Mutating a minibinder against a Bradyrhizobium ubiquitin-like protease domain

A tryptophan was the most distinctive residue of this site, sitting on a target helix alongside a phenylalanine and a leucine, with acidic and basic side chains nearby. The target was a ubiquitin-like protease family profile domain-containing protein from Bradyrhizobium, and the binder was a helical miniprotein of 82 residues. Nothing was tested at the bench, so all the structures and binding effects here are computed predictions.

Target sequence: MNYEIGGERYTAVLGPKGPNDVHLIHHPRAADEAAPAPATSSHDRSGRALGATEWLGDEHIQRDYELLTQQLQVNHPNLAAGTRFVDPLIAFQLSWGAERDALSALQRIIYDRDDNDVAHFLFLPVNDAGATDPNGTHWSLLLIDRRPERQPVAYHYDSVQGHNDGPAERLAARLGVTFLQRAGMAPQQNGYDCGVFVVDGTRELVRRLAQGERPQDEPLHLDNLVANRQALRDRLRG

Starting binder: SELRAHVERHLPFFIEVARMSPRDRRRELRARVRAVADDPELQRRVEEAVAGWRGMSREEKLELVREHPEAILYFLRLYIKR

Here is the predicted structure of the unmutated complex.
């Protein structure tokens, strides 16, 4: 069953685990589809178009995480099977949802369809929303290394060093991760690119993981990260 | 069906956000996630919607998604495995 919601396409299918196992397959716009509506429809029907100085919303990060998931499944299927790019709304639910809902969300993230814990790497967007303001003002990135041969470690990447340390500590604690370490990240040079650092930071870390790099005594630092808003804008357009 | 109507009655907070812009929908959903965490009555309403959804046939579930696509998508992402 196919849907178009906000210009995005979905198929609802039932999964193998029974009648309650409903999957929604998101279909990115393919280059080989019929030409999109004319440029006069450049207003974002999905709400995912990104302005030149616009703060990223949850939907921009989630869309890019869906694209990255699809790419990783094709190019590095073993890494993809052990890696989760967490929806920013789900990361918020993990931090601030009812305790049973947060636990259920975590279980859905880390277990595969056969209930095996296979999630070695979790990438979670961190927002400073939730203390007093549901809107938030800043994005950062939490990488959780859950490889079975070691104790879990959380690495916090923030393009405004220290800003989201509180929210990151809360999220790590809600996930039961007792070791949180600050990792290096290039500082943002404007007031609106923090979300771009999250998505580009995630992509650079994934590239390194795909090449066999792993955090060990040192985090995988991102001190030389170059944020590329235009590349993100191009990916979000299709 | 009666189970489908049950789900629709217990998820008005998702149905209301369906007409918002994508940015406003996600922001509102964060506020509602927090409201559910702080309000046992909202928690019960979510639990009843989950139970109703699980009792529906495959065809009923697909029909409900067709009629309320974004509201049900957010409900499924937050509360239903996959």
């Amino acid at each position: 069953m196919n849907y178009e919601i906000g210009g995005e396409r979905y198929t609802a299918v039932l999964g193998p685990k029974g009648p309650n196992d409903v999957h929604l397959i998101h279909h990115p716009r393919a280059a080989d589809e019929a030409a999109p509506a004319p440029a006069t429809s450049s207003h974002d029907r999905s709400g995912r178009a990104l302005g030149a100085t616009e703060w990223l919303g949850d939907e921009h990060i989630q869309r890019d995480y869906e694209l990255l998931t699809q790419q990783l499944q094709v190019n590095h299927p073993n890494l993809a099977a052990g890696t989760r790019f967490v929806d920013p709304l789900i990361a918020f639910q993990l931090s601030w949802g009812a305790e049973r809902d947060a636990l259920s969300a975590l279980q859905r993230i880390i277990y595969d369809r056969d209930d095996n814990d296979v999630a070695h790497f979790l990438f979670l967007p961190v927002n400073d929303a939730g203390a007093t303001d549901p809107n938030g003002t800043h994005w950062s990135l939490l990488l959780i290394d859950r490889r079975p041969e070691r104790q879990p470690v959380a690495y916090h990447y923030d393009s405004v060093q220290g800003h989201n340390d509180g929210p990151a500590e809360r999220l790590a604690a809600r996930l039961g991760v007792t070791f949180l370490q600050r990792a290096g990240m290039a500082p943002q040079q404007n007031g609106y690119d923090c979300g771009v650092f999250v998505v580009d930071g995630t992509r650079e870390l994934v590239r390194r993981l795909a090449q066999g790099e792993r955090p060990q005594d040192e985090p995988l630092h991102l001190d030389n990260l170059v944020a590329n808003r235009q590349a993100l804008r191009d990916r979000l357009r299709g | 069906s009666e189970l489908r109507a049950h789900v629709e009655r217990h998820l008005p907070f998702f149905i209301e956000v369906a007409r918002m812009s994508p940015r406003d929908r996600r922001r509102e959903l964060r506020a509602r996630v927090r409201a559910v965490a702080d309000d046992p009555e909202l928690q019960r309403r979510v639990e009843e919607a989950v139970a109703g959804w699980r009792g529906m046939s495959r065809e009923e579930k697909l029909e409900l998604v067709r009629e309320h696509p974004e509201a049900i998508l957010y409900f499924l992402r937050l509360y239903i495995k996959r």

A script chose the mutations. Each round changed only the binder and was compared with the running best, initially the starting design.

1. The opening round combined R30Q, V33A and R77Q. On binder helix 2, Arg30 had formed a salt bridge with target Asp58 and touched Phe92 and the Asn135 backbone, while Val33 lay against Phe92 and Gln93. Arg77, on helix 5, had paired with target Asp87. When it came to this trio, predicted binding got far worse. No reliable pose emerged, plausibly because charge pairing and nonpolar bulk were removed together.

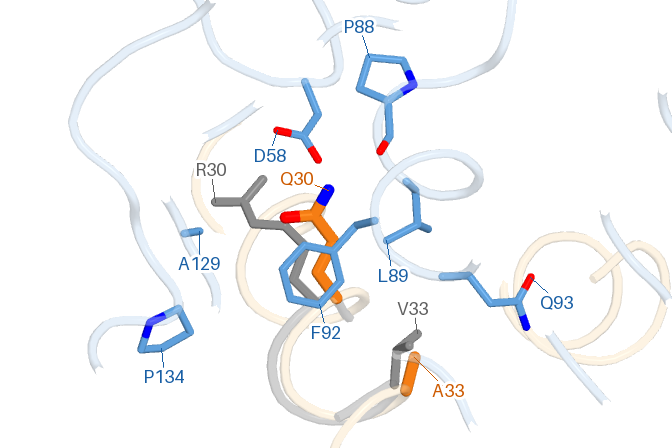
R30Q and V33A on the earlier pose near target Asp58, Phe92 and Gln93, with old side chains gray, new ones orange and target residues blue. Throughout, dashed lines are the polar contacts of just the one model drawn; a bond that most other predictions lack is treated as absent in the text.

2. Next came R27Q, Q43Y and K81E. Arg27 on helix 2 had touched target Asn135, and Gln43 on helix 3 had contacted Ala98 and hydrogen-bonded to Arg100. Lys81, in the binder's tail, had paired with target Asp115 while sitting near Arg108 and Lys17. Once this variant was considered, binding was expected to fall far below the running best. Its placement was uncertain. Turning a partner of Asp115 into an acid may have hurt, but no single cause was isolated.

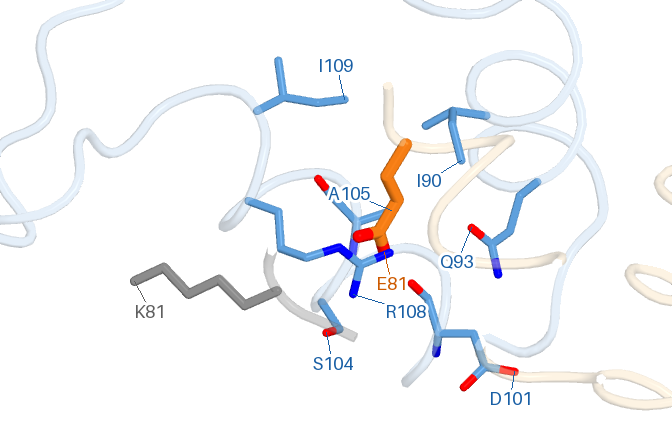
K81E on the earlier pose, near target Ser104 and Arg108.

3. R30N removed the arginine that paired with target Asp58, and K61E replaced a helix 4 lysine that hydrogen-bonded to target Asn20 and the Pro19 backbone. The pair appeared severely detrimental to predicted binding, and the complex could not be modelled with confidence. Asparagine probably lacked the reach of Arg30, and glutamate could not donate the hydrogen bonds that lysine had.

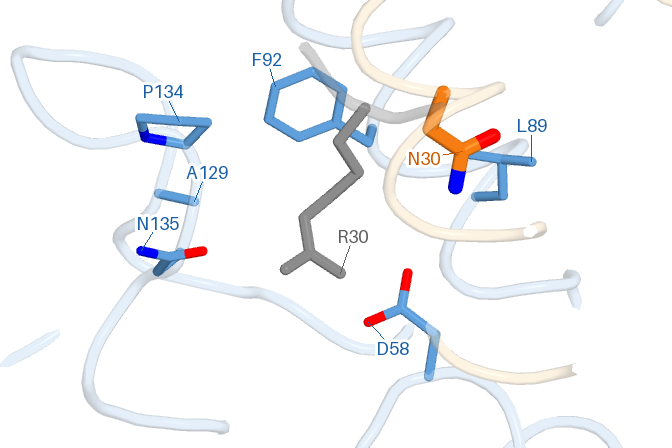
R30N on the earlier pose, near target Asp58, Phe92 and Asn135.

4. This round introduced V65A, L76E and K81Q. Val65 on helix 4 had rested on target Tyr3, Leu76 on helix 5 had only grazed Val22 and Leu24, and Lys81 had sat among Asp115, Lys17 and Arg108. Due to these mutations, the modelled interaction was reinforced, and all three were carried forward. Glu76 hydrogen-bonded to target His23 and the Leu24 backbone, Gln81 leaned on His23, and Ala65 just brushed Leu24. Giving a marginal leucine's position real polar partners may have helped, as may removing a positive charge near Lys17, though the credit could not be divided.

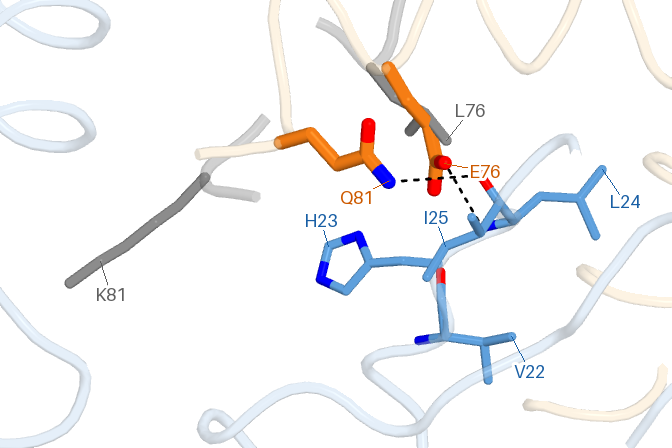
L76E and K81Q beside target Val22, His23 and Leu24, with the old binder laid onto the new pose.

5. L29V and L78D changed leucines on helices 2 and 5 that both pressed against target Leu89, with Leu78 also making a backbone hydrogen bond to Gln93. For this pair, predicted binding got much worse, and no dependable pose was found. Valine shortened one nonpolar contact, while aspartate would have put a charge beside a greasy side chain and near target Asp87, a likely desolvation and repulsion penalty.

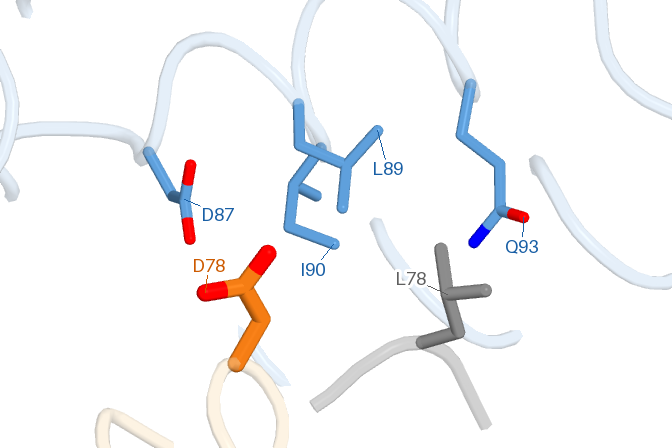
L78D on the earlier pose, near target Asp87, Leu89 and Gln93.

6. R54Y and K61S came next. Arg54 on helix 3 had hardly reached target Asn20, whereas Lys61 had bonded to its backbone and lain against Asn20 and Val22. With this variant, binding was expected to drop sharply relative to the running best. The binder took a different pose, with Tyr54 on target Asn20 and Asp21 and Ser61 lacking a stable partner. The short serine may have released a contact that supported the previous arrangement.

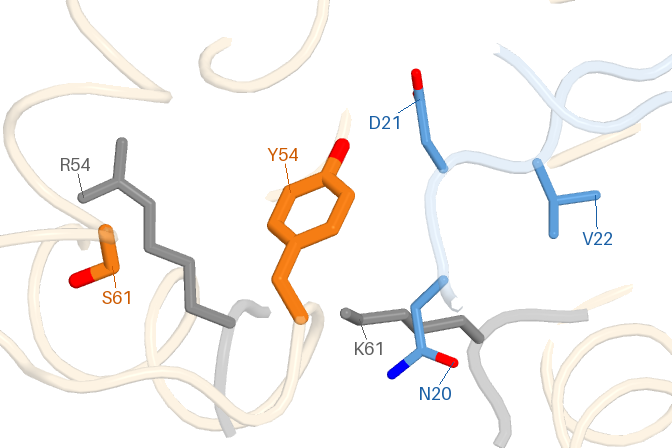
R54Y and K61S with target Asn20, Asp21 and Val22.

7. S57Y enlarged a binder loop residue that skimmed target Asn20, and E76M replaced the glutamate bonded to His23 and the Leu24 backbone. Together they appeared highly detrimental to predicted binding, leaving the pose unresolved. Methionine could not reproduce the carboxylate's hydrogen bonds, which fitted the reading of round 4, although the bulky tyrosine might also have interfered.

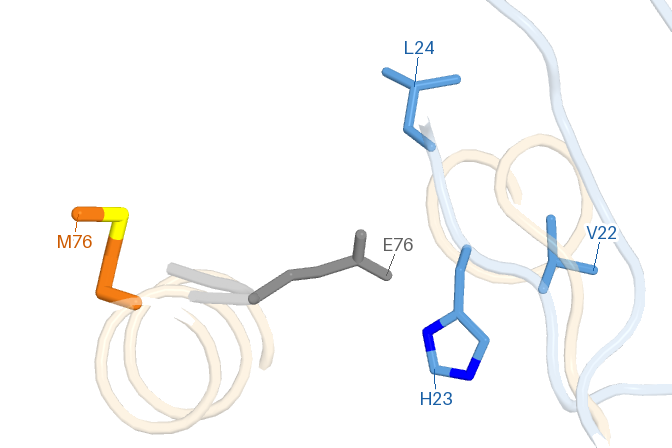
E76M on the earlier pose, beside target Val22, His23 and Leu24.

8. The mutations here were M56E, A65G and Q81S. Met56, in a binder loop, and Ala65 had only fleeting contact with target Asn20 and Leu24, respectively, while Gln81 had rested on His23. Due to this set, the modelled interaction was badly undermined. The pose shifted, Glu56 found no lasting partner, and Gly65 and Ser81 merely grazed target Asn20 and Arg108. Glycine may have loosened helix 4, but the contacts alone did not explain so large a drop.

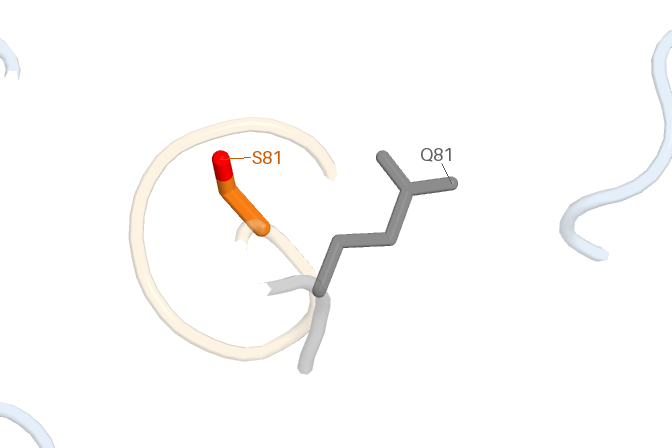
Q81S with the old binder laid onto the new pose and no target residue near enough to draw.

9. R30Y was paired with L73R. Arg30 had held its salt bridge to target Asp58, touched Phe92 and bonded to the Pro134 and Asn135 backbone. Leu73 on helix 5 had scarcely met target Leu24. When it came to these two, predicted binding got better, and both were kept. In a shifted pose, Tyr30 nestled against target Leu89, Phe92 and Ala129, while Arg73 had no consistent contact. Binder Arg26 took over the Asp58 salt bridge, Tyr74 gained a hydrogen bond to target Glu59, and Lys61 let go of Asn20 and Val22. The ring probably suited this nonpolar patch while a neighbor covered the acid, though Arg73 could have contributed to the shift.

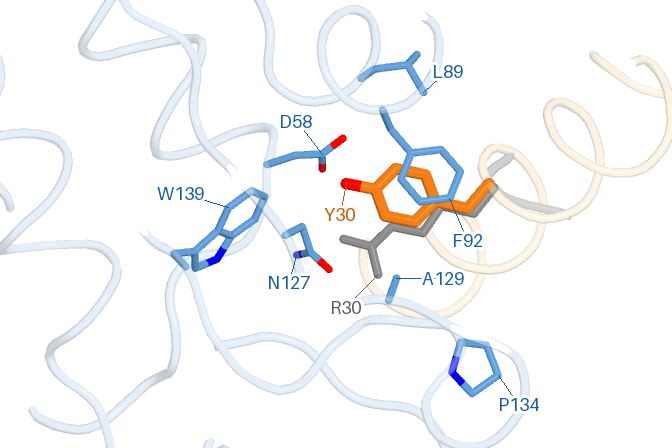
R30Y among target Asp58, Leu89, Phe92 and Ala129, with the old binder laid onto the new pose.

10. This round tried Y30F, V33Y and E47D. Tyr30 had covered target Leu89, Phe92 and Ala129, Val33 had fitted against Phe92, Gln93 and Trp96, and Glu47 on helix 3 had paired with Arg100. The variant was expected to bind far more weakly than the running best, and it yielded no trustworthy pose. Tyr33 may have been too big for valine's space, and Asp47 too short for the salt bridge, so the result did not show that Tyr30 needed its hydroxyl.

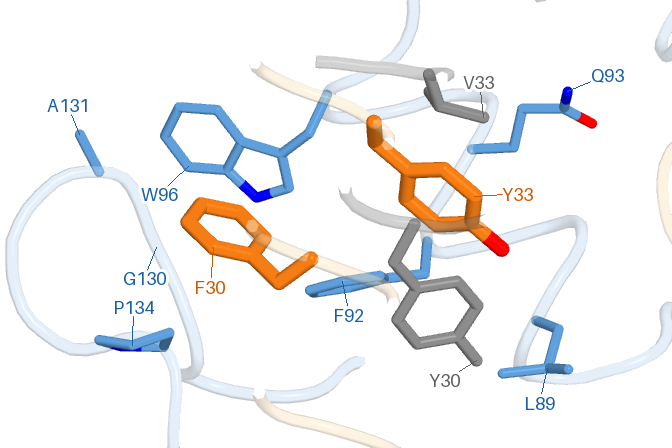
Y30F and V33Y near target Leu89, Phe92, Gln93 and Trp96.

11. A37R, Y79F and I80F followed. Ala37 on helix 2 had touched target Gly97. On helix 5, Tyr79 had lain against target Asp101, and both it and Ile80 had bonded through their backbones to Arg108. These mutations appeared largely inconsequential for predicted binding and were not kept. The pose shifted, and Arg37 reached target Gly97 and Ala98 but also approached Arg170 and Arg174, so repulsion may have offset the extra contact. Phe79 kept the backbone bond but left Asp101, and Phe80 only brushed Arg108.

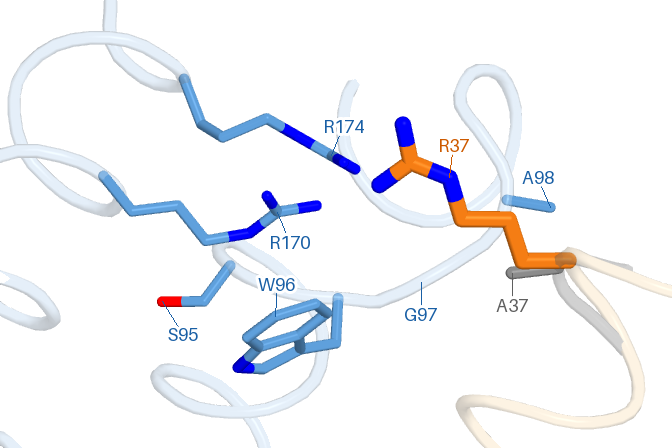
A37R near target Gly97, Ala98, Arg170 and Arg174.

12. Q43K altered a contact with target Ala98, and L78N replaced the leucine lying on Leu89 and Gln93. Due to this pair, the predicted interaction was heavily undermined, with no credible pose. Even a neutral polar group at position 78 was probably a poor match for Leu89, and Lys43 may have been repelled by target Arg100.

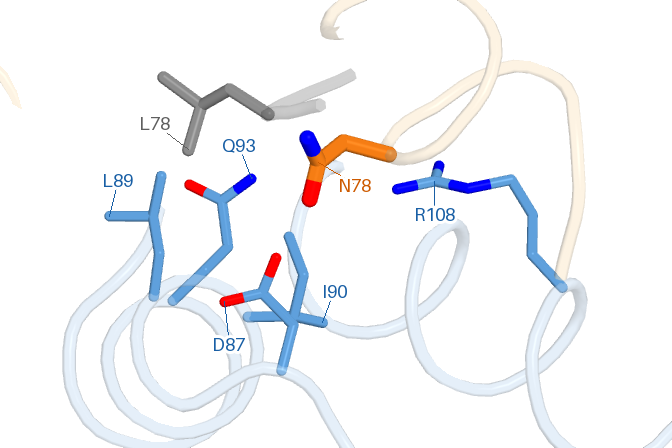
L78N on the earlier pose, near target Leu89, Ile90 and Gln93.

13. R58S and L62I changed helix 4 residues that had no persistent target contact in the running best. As for these, predicted binding stayed about where it was, so they were left behind. In a shifted pose, Ser58 touched target Val22 and Ile62 met Tyr3 and Leu24, while binder Arg77 lost its contact with Leu89. Gains near the target's N terminus seemed to be worth little, or to be cancelled elsewhere.

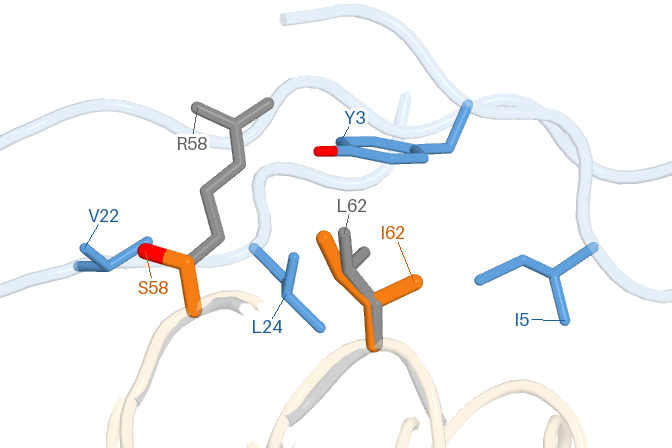
R58S and L62I near target Tyr3, Val22 and Leu24, with the old binder laid onto the new pose.

14. Y30N, L78H and I80F were made together. Tyr30 and Leu78 had both covered target Leu89, and Ile80 had made a backbone bond to Arg108. Once this variant was considered, expected binding decreased steeply from the running best. Asn30 still touched target Phe92 and bonded to the Pro134 backbone, His78 kept just its backbone bond to Gln93, and Phe80 made only glancing contacts. The pose moved, and binder Arg26 lost its salt bridge to Asp58. Since I80F had been tolerated in round 11, uncovering Leu89 was the likelier cause.

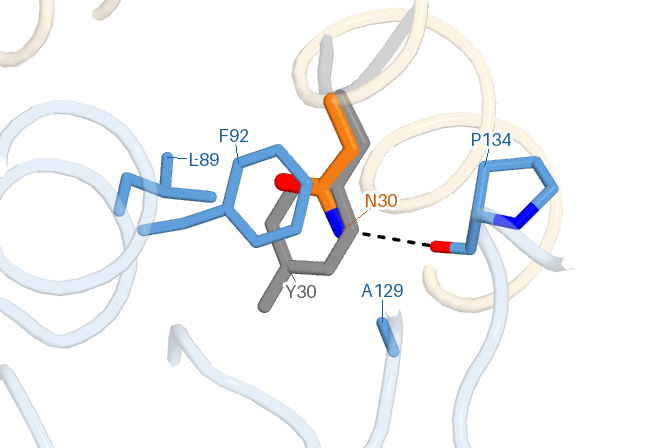
Y30N near target Leu89, Phe92 and Pro134, with the old binder laid onto the new pose.

15. R27K and R34E both fell on helix 2. Arg27 had contacted target Pro134 and Asn135, while Arg34 had stretched across Phe92 and Trp96 and bonded to the Ala129 backbone. The pair appeared detrimental to predicted binding, though less than the steep drops seen earlier. With the pose shifted, Lys27 hardly touched its loop, and Glu34 kept Phe92 and bonded to the target's Ala131 backbone. Neither Glu34 nor binder Val33 rested on Trp96, suggesting that arginine's long side chain had helped cover that ring.

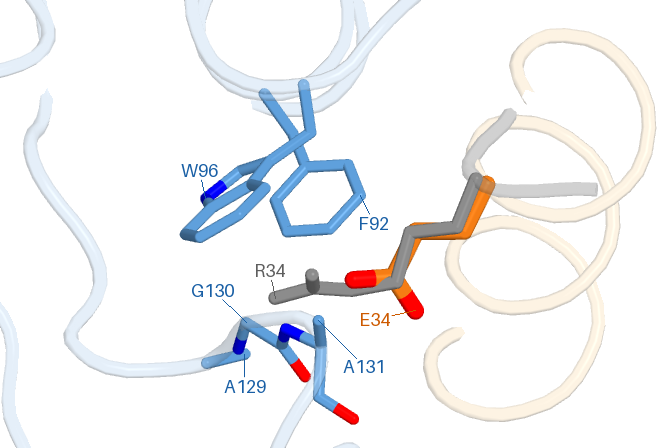
R34E near target Phe92, Trp96, Ala129 and Ala131.

16. Y30Q and V33Y changed the binder residues flanking target Phe92, with Tyr30 also on Leu89 and Ala129, and Val33 on Gln93 and Trp96. Due to these mutations, the modelled interaction was greatly undermined, and no convincing pose formed. V33Y was shared with round 10, which strengthened the suspicion of crowding, but losing the ring at position 30 could also have been responsible.

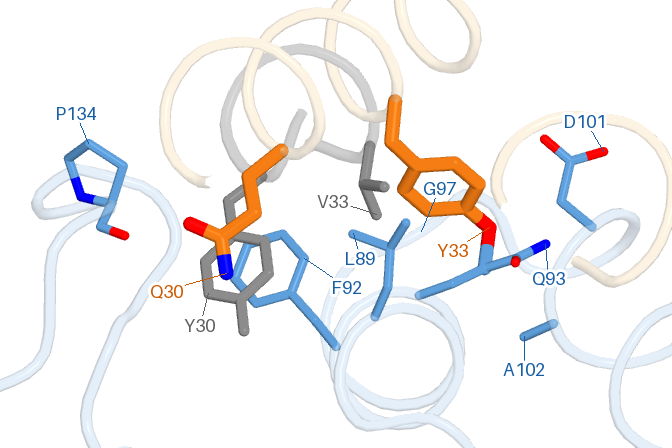
Y30Q and V33Y near target Leu89, Phe92 and Gln93.

17. This round combined R23N, R77N and L78Y. Arg23 on helix 2 had touched target Asn135, Arg77 had bridged Glu59 and Asp87 while lying on Leu89, and Leu78 had contacted Leu89 and Gln93. When it came to this set, predicted binding got far worse. Asn23 and Asn77 only skimmed target Asn135 and Ile90, respectively, and Tyr78 stayed on Leu89 and Gln93. The pose shifted, and binder Tyr79 and Gln81 lost their backbone bonds to Arg108. Losing Arg77's salt bridges was a likely cost, and the larger Tyr78 may have displaced the tail.

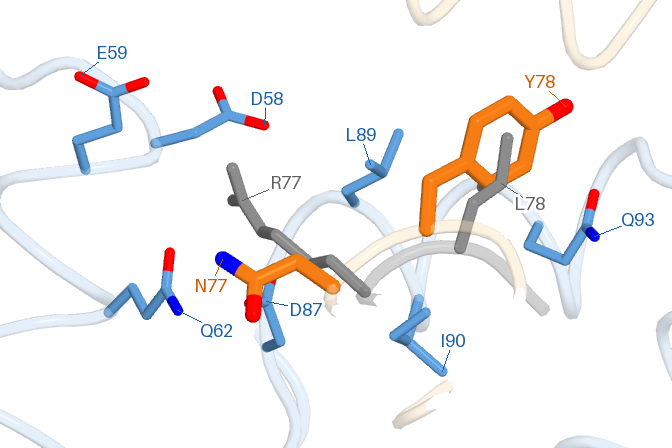
R77N and L78Y near target Glu59, Asp87, Leu89 and Gln93.

The overall best was the round 9 design, carrying R30Y, V65A, L73R, L76E and K81Q. It was predicted to bind far better than the start, with a confidently modelled interface.

Final binder: SELRAHVERHLPFFIEVARMSPRDRRRELYARVRAVADDPELQRRVEEAVAGWRGMSREEKLELAREHPEAIRYFERLYIQR

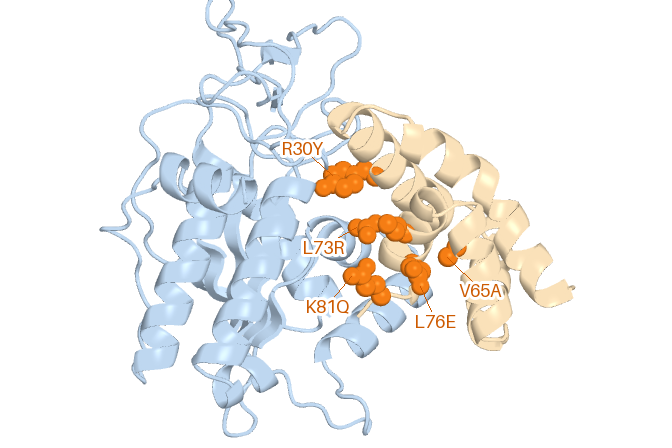
The whole final complex, with the target pale blue, the binder pale orange and side chains that differ from the start as orange spheres.

Because the mutations came in groups, the lessons for individual positions remained inferences. The predictions favored nonpolar cover for target Leu89, Phe92 and Trp96, supplied by binder helices 2 and 5: leucines at 29 and 78, tyrosine at 30, a compact valine at 33 and a long arginine at 34. Around that core they favored complementary charges, with binder Arg26 at target Asp58, Arg25 and Arg77 at Glu59, Arg77 also at Asp87, and Glu47 at Arg100.

Binder residues 79 to 81 held target Arg108 through their backbones, and the side chains at 79 and 80 tolerated phenylalanine. Helix 4 and Glu76 made no notable contact in the final pose, so their earlier partners seemed secondary. The changes the predictions argued against, always in combination with others, were smaller polar residues at 30, alanine or tyrosine at 33, an acid at 34, loss of the charge at 77, and polar or aromatic replacements for Leu78.